The target is a bacterial xylose isomerase-like TIM barrel.

Target sequence: MPRTFTLFTGQWADLPLEEVCRLARDFGYDGLELACWGDHFEVDKALADPSYLPSRHALLDKYGLKCWAISNHLVGQAVCDAIIDERHRAILPDDIWGDGDPEGVRRRAAARMADTARAAAAFGVNTVIGFTGSAIWHLVAMFPPPPSR

Starting nanobody, numbered sequentially along its chain: EVQLVESGGGVVQPGGSLRLSCAASGFILGSAFMYWYRQAAGIERELIAYISFVGRIDYVDSVKGRFTISRDNSENTMYLQMNSLRAEDTGLYYCARPRNFFYFGGDPPEEDLHWGQGTLVTVSS

Predicted structure:
């Protein structure tokens, strides 16, 4: 199989997905790893709205892009981390954070990761990323960012 | 193109109130960490408040209970309601966002932020 050039969209979750698709095409990417924050891959819509996943496919097809993975690192870290603290509070949606009790947070995060897997399967994607410490450590290691030292 | 435009600054007596606005373009404000900083004459900018992309809010101790951050996603605008203003609140007020989505919380280095041009707040008797 030829080597594929894949862009993780999470860095640009503050842009509409179509804009990220245009950039990915212009930079020569073959496909995307879609983040589950911003508007890139909305798990609840994927499970509840039968038109949502076709619209995501149509958008990727418009730019000649494929999707290889669905990533929900920000939620998935709450499942795996031994301690739930203000770092998680800052990035977890209200329905996952709830009252902030760590067992409740982990349970709701795990439920959202299960939903993510179901939504990814319905989208035709076999790879879900969300349990690696590297995604959270990458975010922490980028603060302060080192690229211009 | 990311742009941030602050407004709502002015002259106010101690104990007064002002509401600052930060109008954003080129990105979805509700999907980014957004920051308020201020800068008094002759000193470096200081972080005073932030709102995360999930709506979590935090303030530095000197403004807690007096300042309230909020946003209106339909207008792509963040606000800072400043009550019980004091002389030491005088300065330029800036909104900012990280250049990279993944810079969360804390007080990022200035070079890692997009900045507005600032709006002046003067608290004088």

All structures and binding effects here come from a computational model, and none is measured.

## Variant 1: F33I

Q: The starting nanobody is the reference, and it has no reliable pose from which to read contacts. What does F33I in its CDR1 do?

A: The change is predicted to be harmful. Isoleucine keeps the position hydrophobic but gives up the aromatic ring, which may matter here.

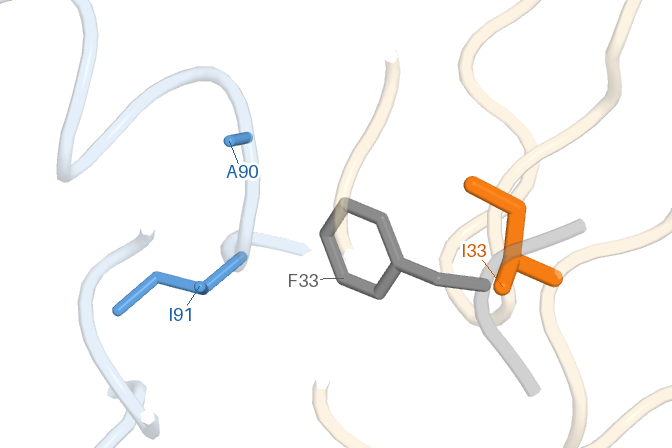
F33I is shown near target A90 and I91, with the old side chain gray, the new one orange and target residues blue. Throughout, dashed lines are the polar contacts of just the one model drawn; the description keeps to bonds found in a majority of the models.

## Variant 2: P109Y

Q: What happens when P109Y replaces a rigid CDR3 proline with a large aromatic residue?

A: It is predicted to be harmless but brings no gain, so P109 stays. The pose remains uncertain.

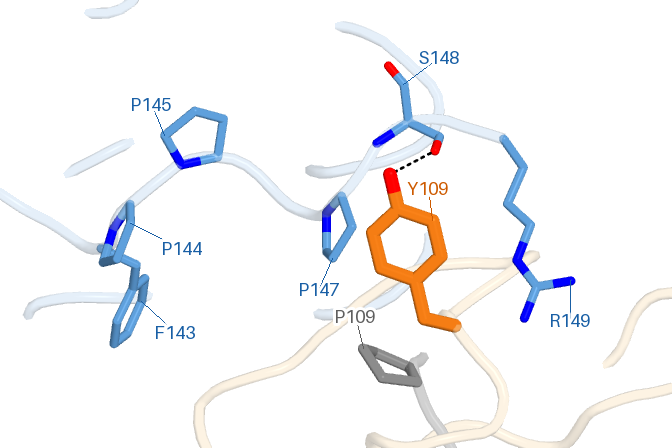
P109Y is shown with target F143, P144, P145 and P147.

## Variant 3: F27L

Q: How does F27L, which trades a CDR1 ring for a branched side chain, fare?

A: It is expected to hurt. Leucine may fill the space less well, though there is no dependable pose to confirm this.

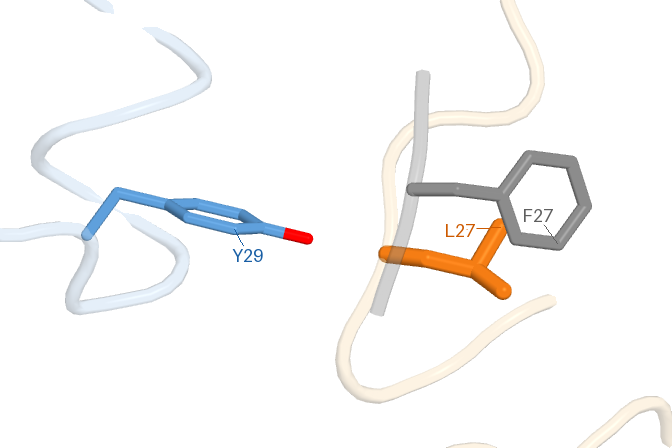
F27L is shown near target Y29, with the old binder laid onto the new pose.

## Variant 4: F53L+F101M

Q: F53L+F101M replaces rings in CDR2 and CDR3 with more flexible hydrophobic side chains. What follows?

A: The pair is predicted to be harmful. Contacts remain unknown, and this variant alone cannot separate the two changes.

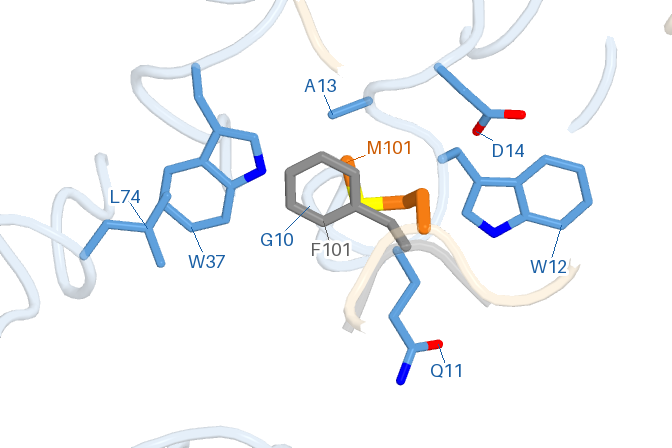
F101M is shown with target Q11, A13, W37 and their neighbours.

## Variant 5: F33R+F101R

Q: What if F33R+F101R puts positive charges in place of rings in CDR1 and CDR3?

A: Together they are expected to hurt. Lost hydrophobic surface is a possible cause, but the model cannot place the binder reliably.

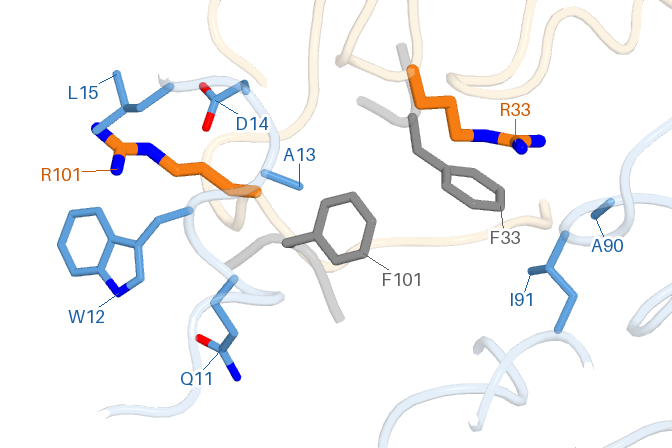
F33R+F101R is shown with target Q11 to L15, A90 and I91.

## Variant 6: D112I

Q: D112I makes an acidic position late in CDR3 hydrophobic. What is the effect?

A: A harmful effect is predicted, with no trustworthy contacts to explain it.

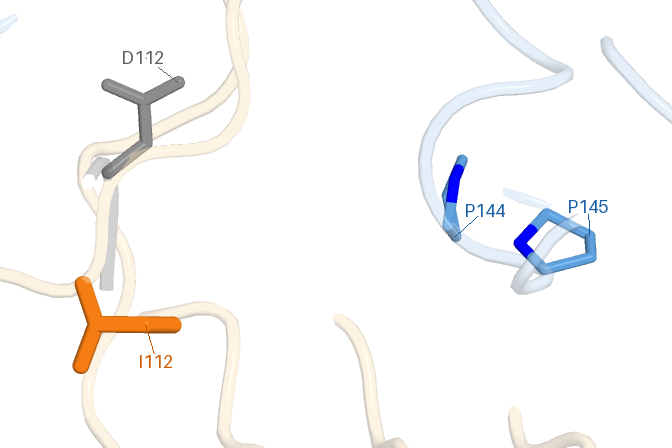
D112I is shown beside target P144 and P145.

## Variant 7: F101M

Q: What does F101M in CDR3 do on its own?

A: It is expected to hurt even without F53L. Every replacement of binder F101 so far accompanies a loss, which suggests that its ring is useful.

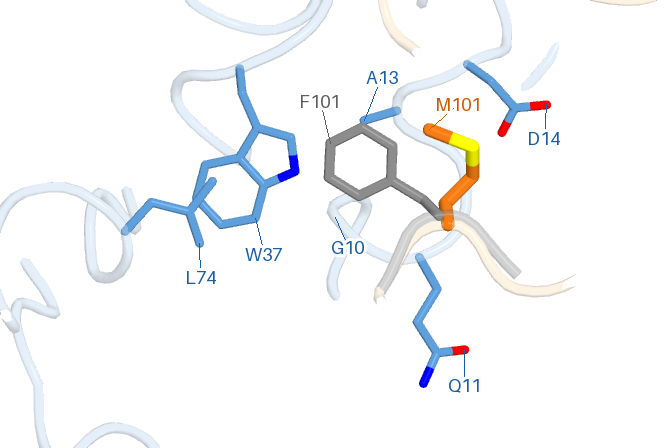
F101M is shown among target G10, Q11, A13, D14, W37 and L74.

## Variant 8: S52I

Q: How does CDR2 respond to S52I, from small and polar to bulky and hydrophobic?

A: The change is predicted to be harmful. Either the added bulk or the missing hydroxyl could be responsible, and the pose is too uncertain to tell.

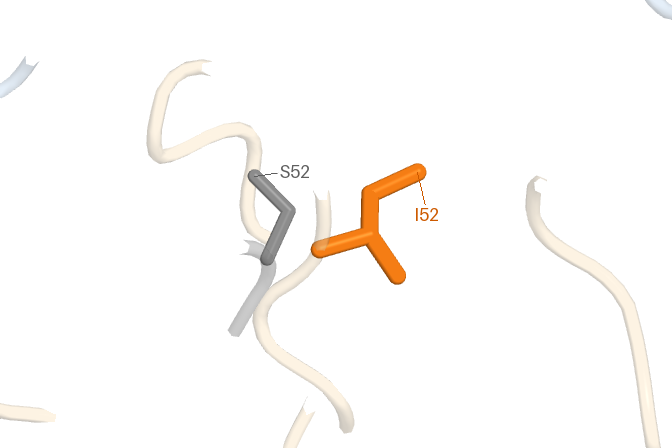
S52I is shown with the old binder laid onto the new pose and no target residue nearby.

## Variant 9: V54F

Q: V54F enlarges a hydrophobic CDR2 side chain. What results?

A: The larger residue is expected to hurt. It may not fit, although no firm pose supports that reading.

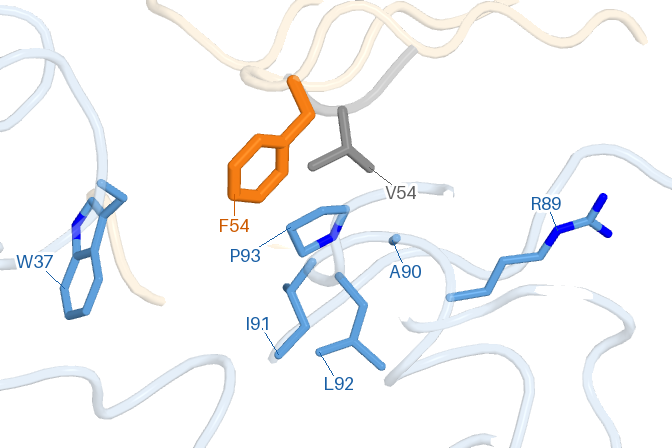
V54F is shown with target W37 and R89 to P93.

## Variant 10: R97Y

Q: What does R97Y do at the base of CDR3?

A: It is predicted to be harmful, so the starting nanobody remains the reference. The positive charge may be useful, but no partner can yet be assigned to it.

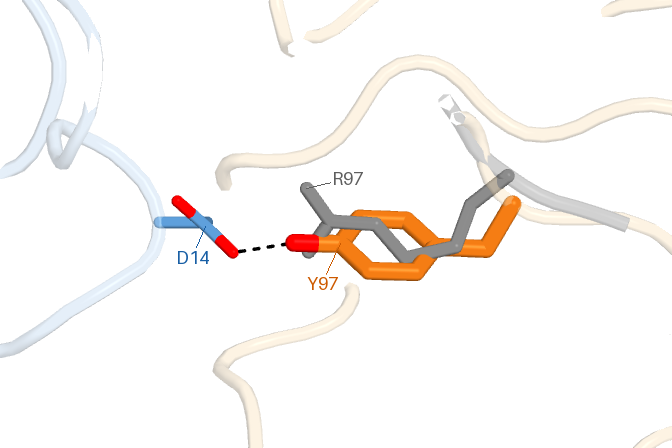
R97Y is shown beside target D14.

## Variant 11: R56F

Q: R56F exchanges a CDR2 arginine, whose contacts are unknown, for an uncharged ring. How does it fare?

A: It is predicted to be helpful and becomes the reference. The binder now takes a credible pose, with F56 resting against target R89 and A90. A ring can lie along an arginine's carbon chain and an alanine's methyl group, whereas binder R56 may have been repelled by target R89.

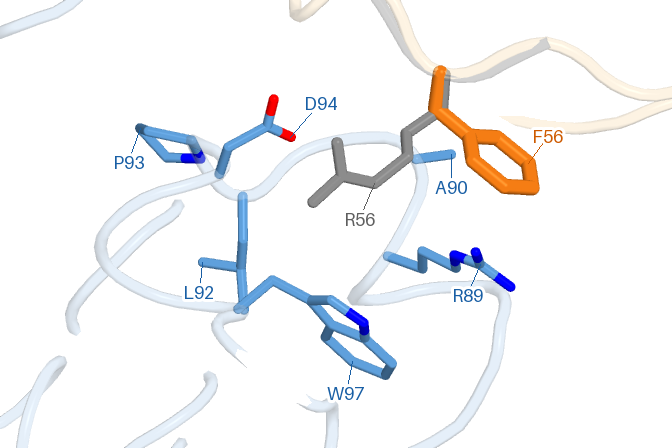
R56F is shown with target R89, A90 and their neighbours.

## Variant 12: S31N+F102L

Q: In CDR1, S31 touches target D14, while F102 in CDR3 nestles among target F8, G10, Q11, W37 and M142. What does S31N+F102L do?

A: The pair is predicted to be harmless, with no gain, and is not kept. Binder N31 still touches D14 and adds a hydrogen bond to the backbone of target A13, while L102 reaches only Q11. The new bond may offset the lost packing, or neither may matter much.

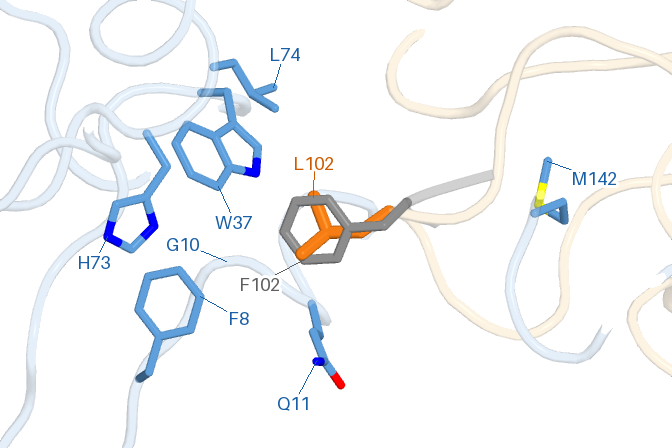
F102L is shown with target F8, G10, Q11, W37 and M142.

## Variant 13: G106Q

Q: G106 in CDR3 has no lasting contact with the target. What comes of G106Q?

A: It is expected to help and joins R56F in the reference. Q106 only grazes target E86, but binder N100 gains a hydrogen bond to target Q11. Replacing a flexible glycine may steady the loop, so the benefit could be indirect.

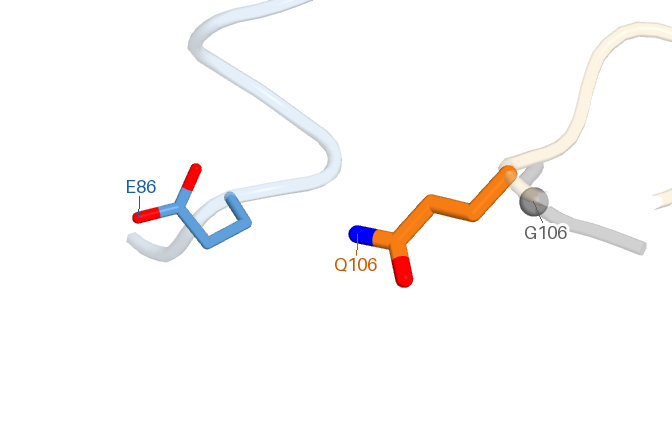
G106Q is shown near target E86.

## Variant 14: I28K+F56E

Q: I28 in CDR1 lies against target D14 and P16 and shares a backbone-to-backbone hydrogen bond with D14. F56 in CDR2 covers target R89 and A90. How does I28K+F56E fare?

A: It is predicted to be very harmful, and the pose becomes unreliable. Although each new charge looks complementary to a nearby target residue, it probably cannot repay the lost packing and the cost of shedding water. Neither change can be blamed alone.

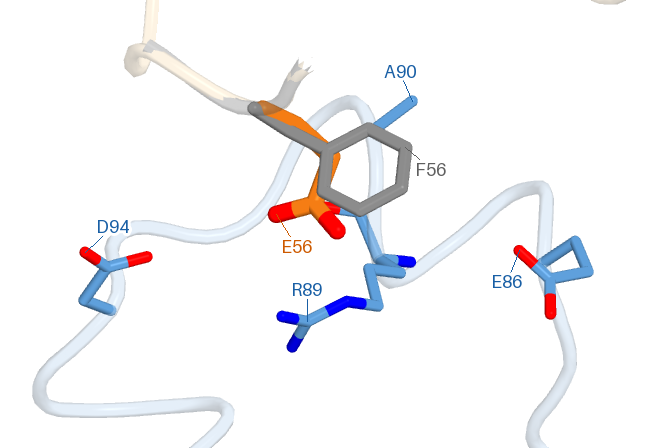
F56E is shown on the earlier design's pose with target E86, R89, A90 and D94.

## Variant 15: D107E

Q: D107 in CDR3 makes no consistent target contact. What happens when D107E lengthens it by one carbon?

A: The change is expected to hurt. E107 finds no steady partner either, but the pose shifts. Binder F104 trades target F143 for L74, binder F33 leaves target A90, and the hydrogen bond from binder N100 to target Q11 disappears. This position may therefore act through the shape of the loop.

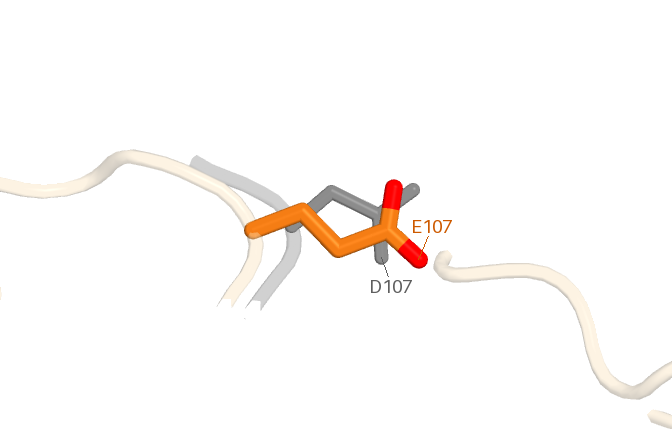
D107E is shown with no target residue close enough to draw.

## Variant 16: I28K+F56D

Q: Binder I28 still meets target D14 and P16, and binder F56 meets R89 and A90. What does I28K+F56D, with its shorter acid, do?

A: It too is expected to hurt badly, leaving no dependable pose. Lost hydrophobic packing is again plausible, but both variants contain I28K, so the effect of an acid at position 56 stays unresolved.

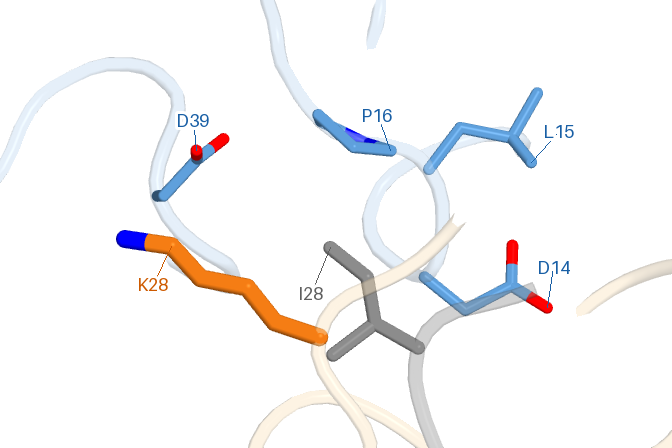
I28K is shown with target D14, L15, P16 and D39.

## Variant 17: A32I+Y103D

Q: A32 in CDR1 just brushes target D14, and Y103 in CDR3 leans on target P146. What is the effect of A32I+Y103D?

A: The pair is predicted to be helpful and is carried forward. I32 packs against D14, while D103 has no stable target contact. Three other contacts go: binder S31 with target D14, N100 with Q11, and F104 with F143. Fuller packing at position 32 may contribute, but the contacts do not clearly explain the gain, and neither change is tested alone.

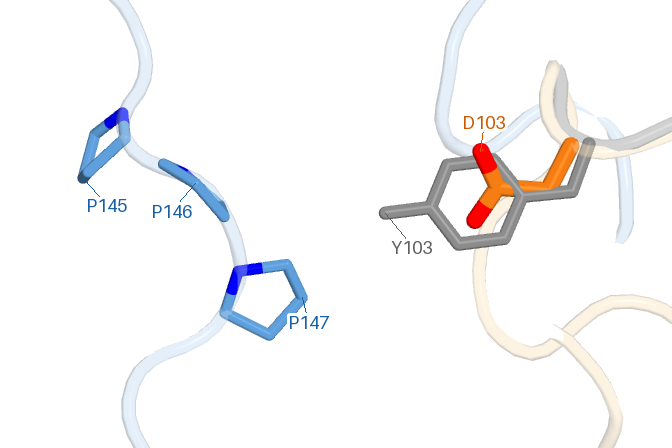
Y103D is shown with target P145, P146 and P147.

## Variant 18: F33E+F56W

Q: F33 in CDR1 sits against target A90 and I91, and F56 in CDR2 against R89 and A90. What does F33E+F56W do?

A: A very harmful effect is predicted, and the model no longer places the binder reliably. Glutamate may be a poor match for this nonpolar patch, tryptophan may be too large, or both.

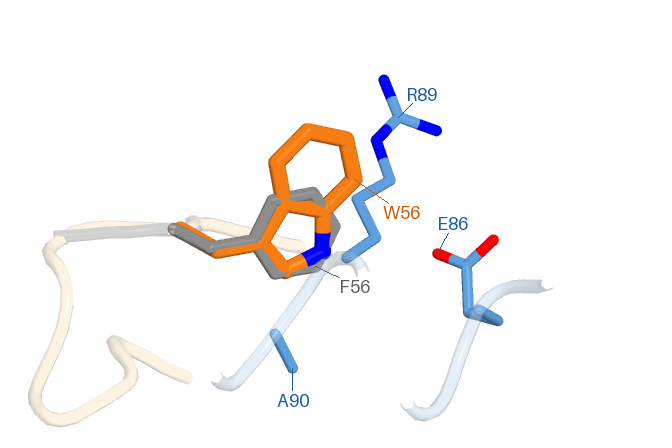
F56W is shown on the earlier design's pose with target E86, R89 and A90.

## The best design

The last reference carries A32I+R56F+Y103D+G106Q. It is predicted to bind far better than the starting nanobody, with moderate confidence in the modelled interface.

Final sequence: EVQLVESGGGVVQPGGSLRLSCAASGFILGSIFMYWYRQAAGIERELIAYISFVGFIDYVDSVKGRFTISRDNSENTMYLQMNSLRAEDTGLYYCARPRNFFDFGQDPPEEDLHWGQGTLVTVSS

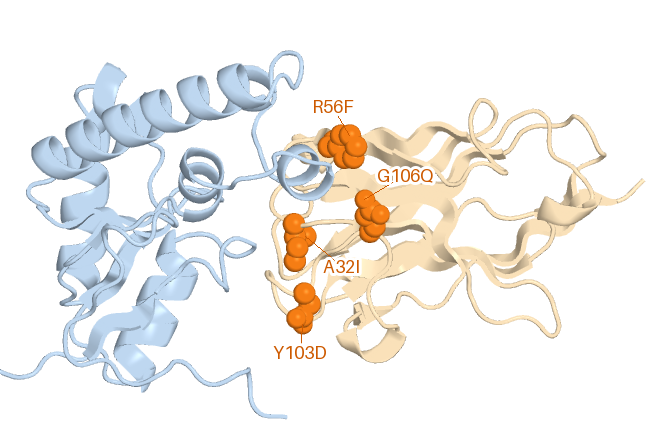
The final complex is shown with the target pale blue, the binder pale orange and the side chains that differ from the start as orange spheres.

## What the predictions favor

The predictions favor hydrophobic side chains over the target's R89 to I91 helix and the loop after it. Binder F33, F53, V54, F56 and F104 cover this patch, while the small, polar S52 hydrogen-bonds to the backbone of target A90. Phenylalanine at 56 has the clearest support, since it is expected to help as a single change.

Target D14 is a second focus. Binder F27, I28 and I32 pack around it, I28 adds a backbone hydrogen bond, and the positive R97 forms a salt bridge, which may explain the predicted cost of R97Y. Nearby, the rings of binder F101 and F102 meet target Q11 and W37, although leucine at 102 is tolerated alongside S31N. Elsewhere in CDR3, the model prefers glutamine to glycine at 106.

The predictions argue against removing the rings at binder positions 27, 33 and 101, enlarging 52 or 54, and making the changes D107E or D112I. They also disfavor charges at the packing positions 28, 33, 56 and 101, even near an opposite target charge, though most of that evidence comes from paired changes.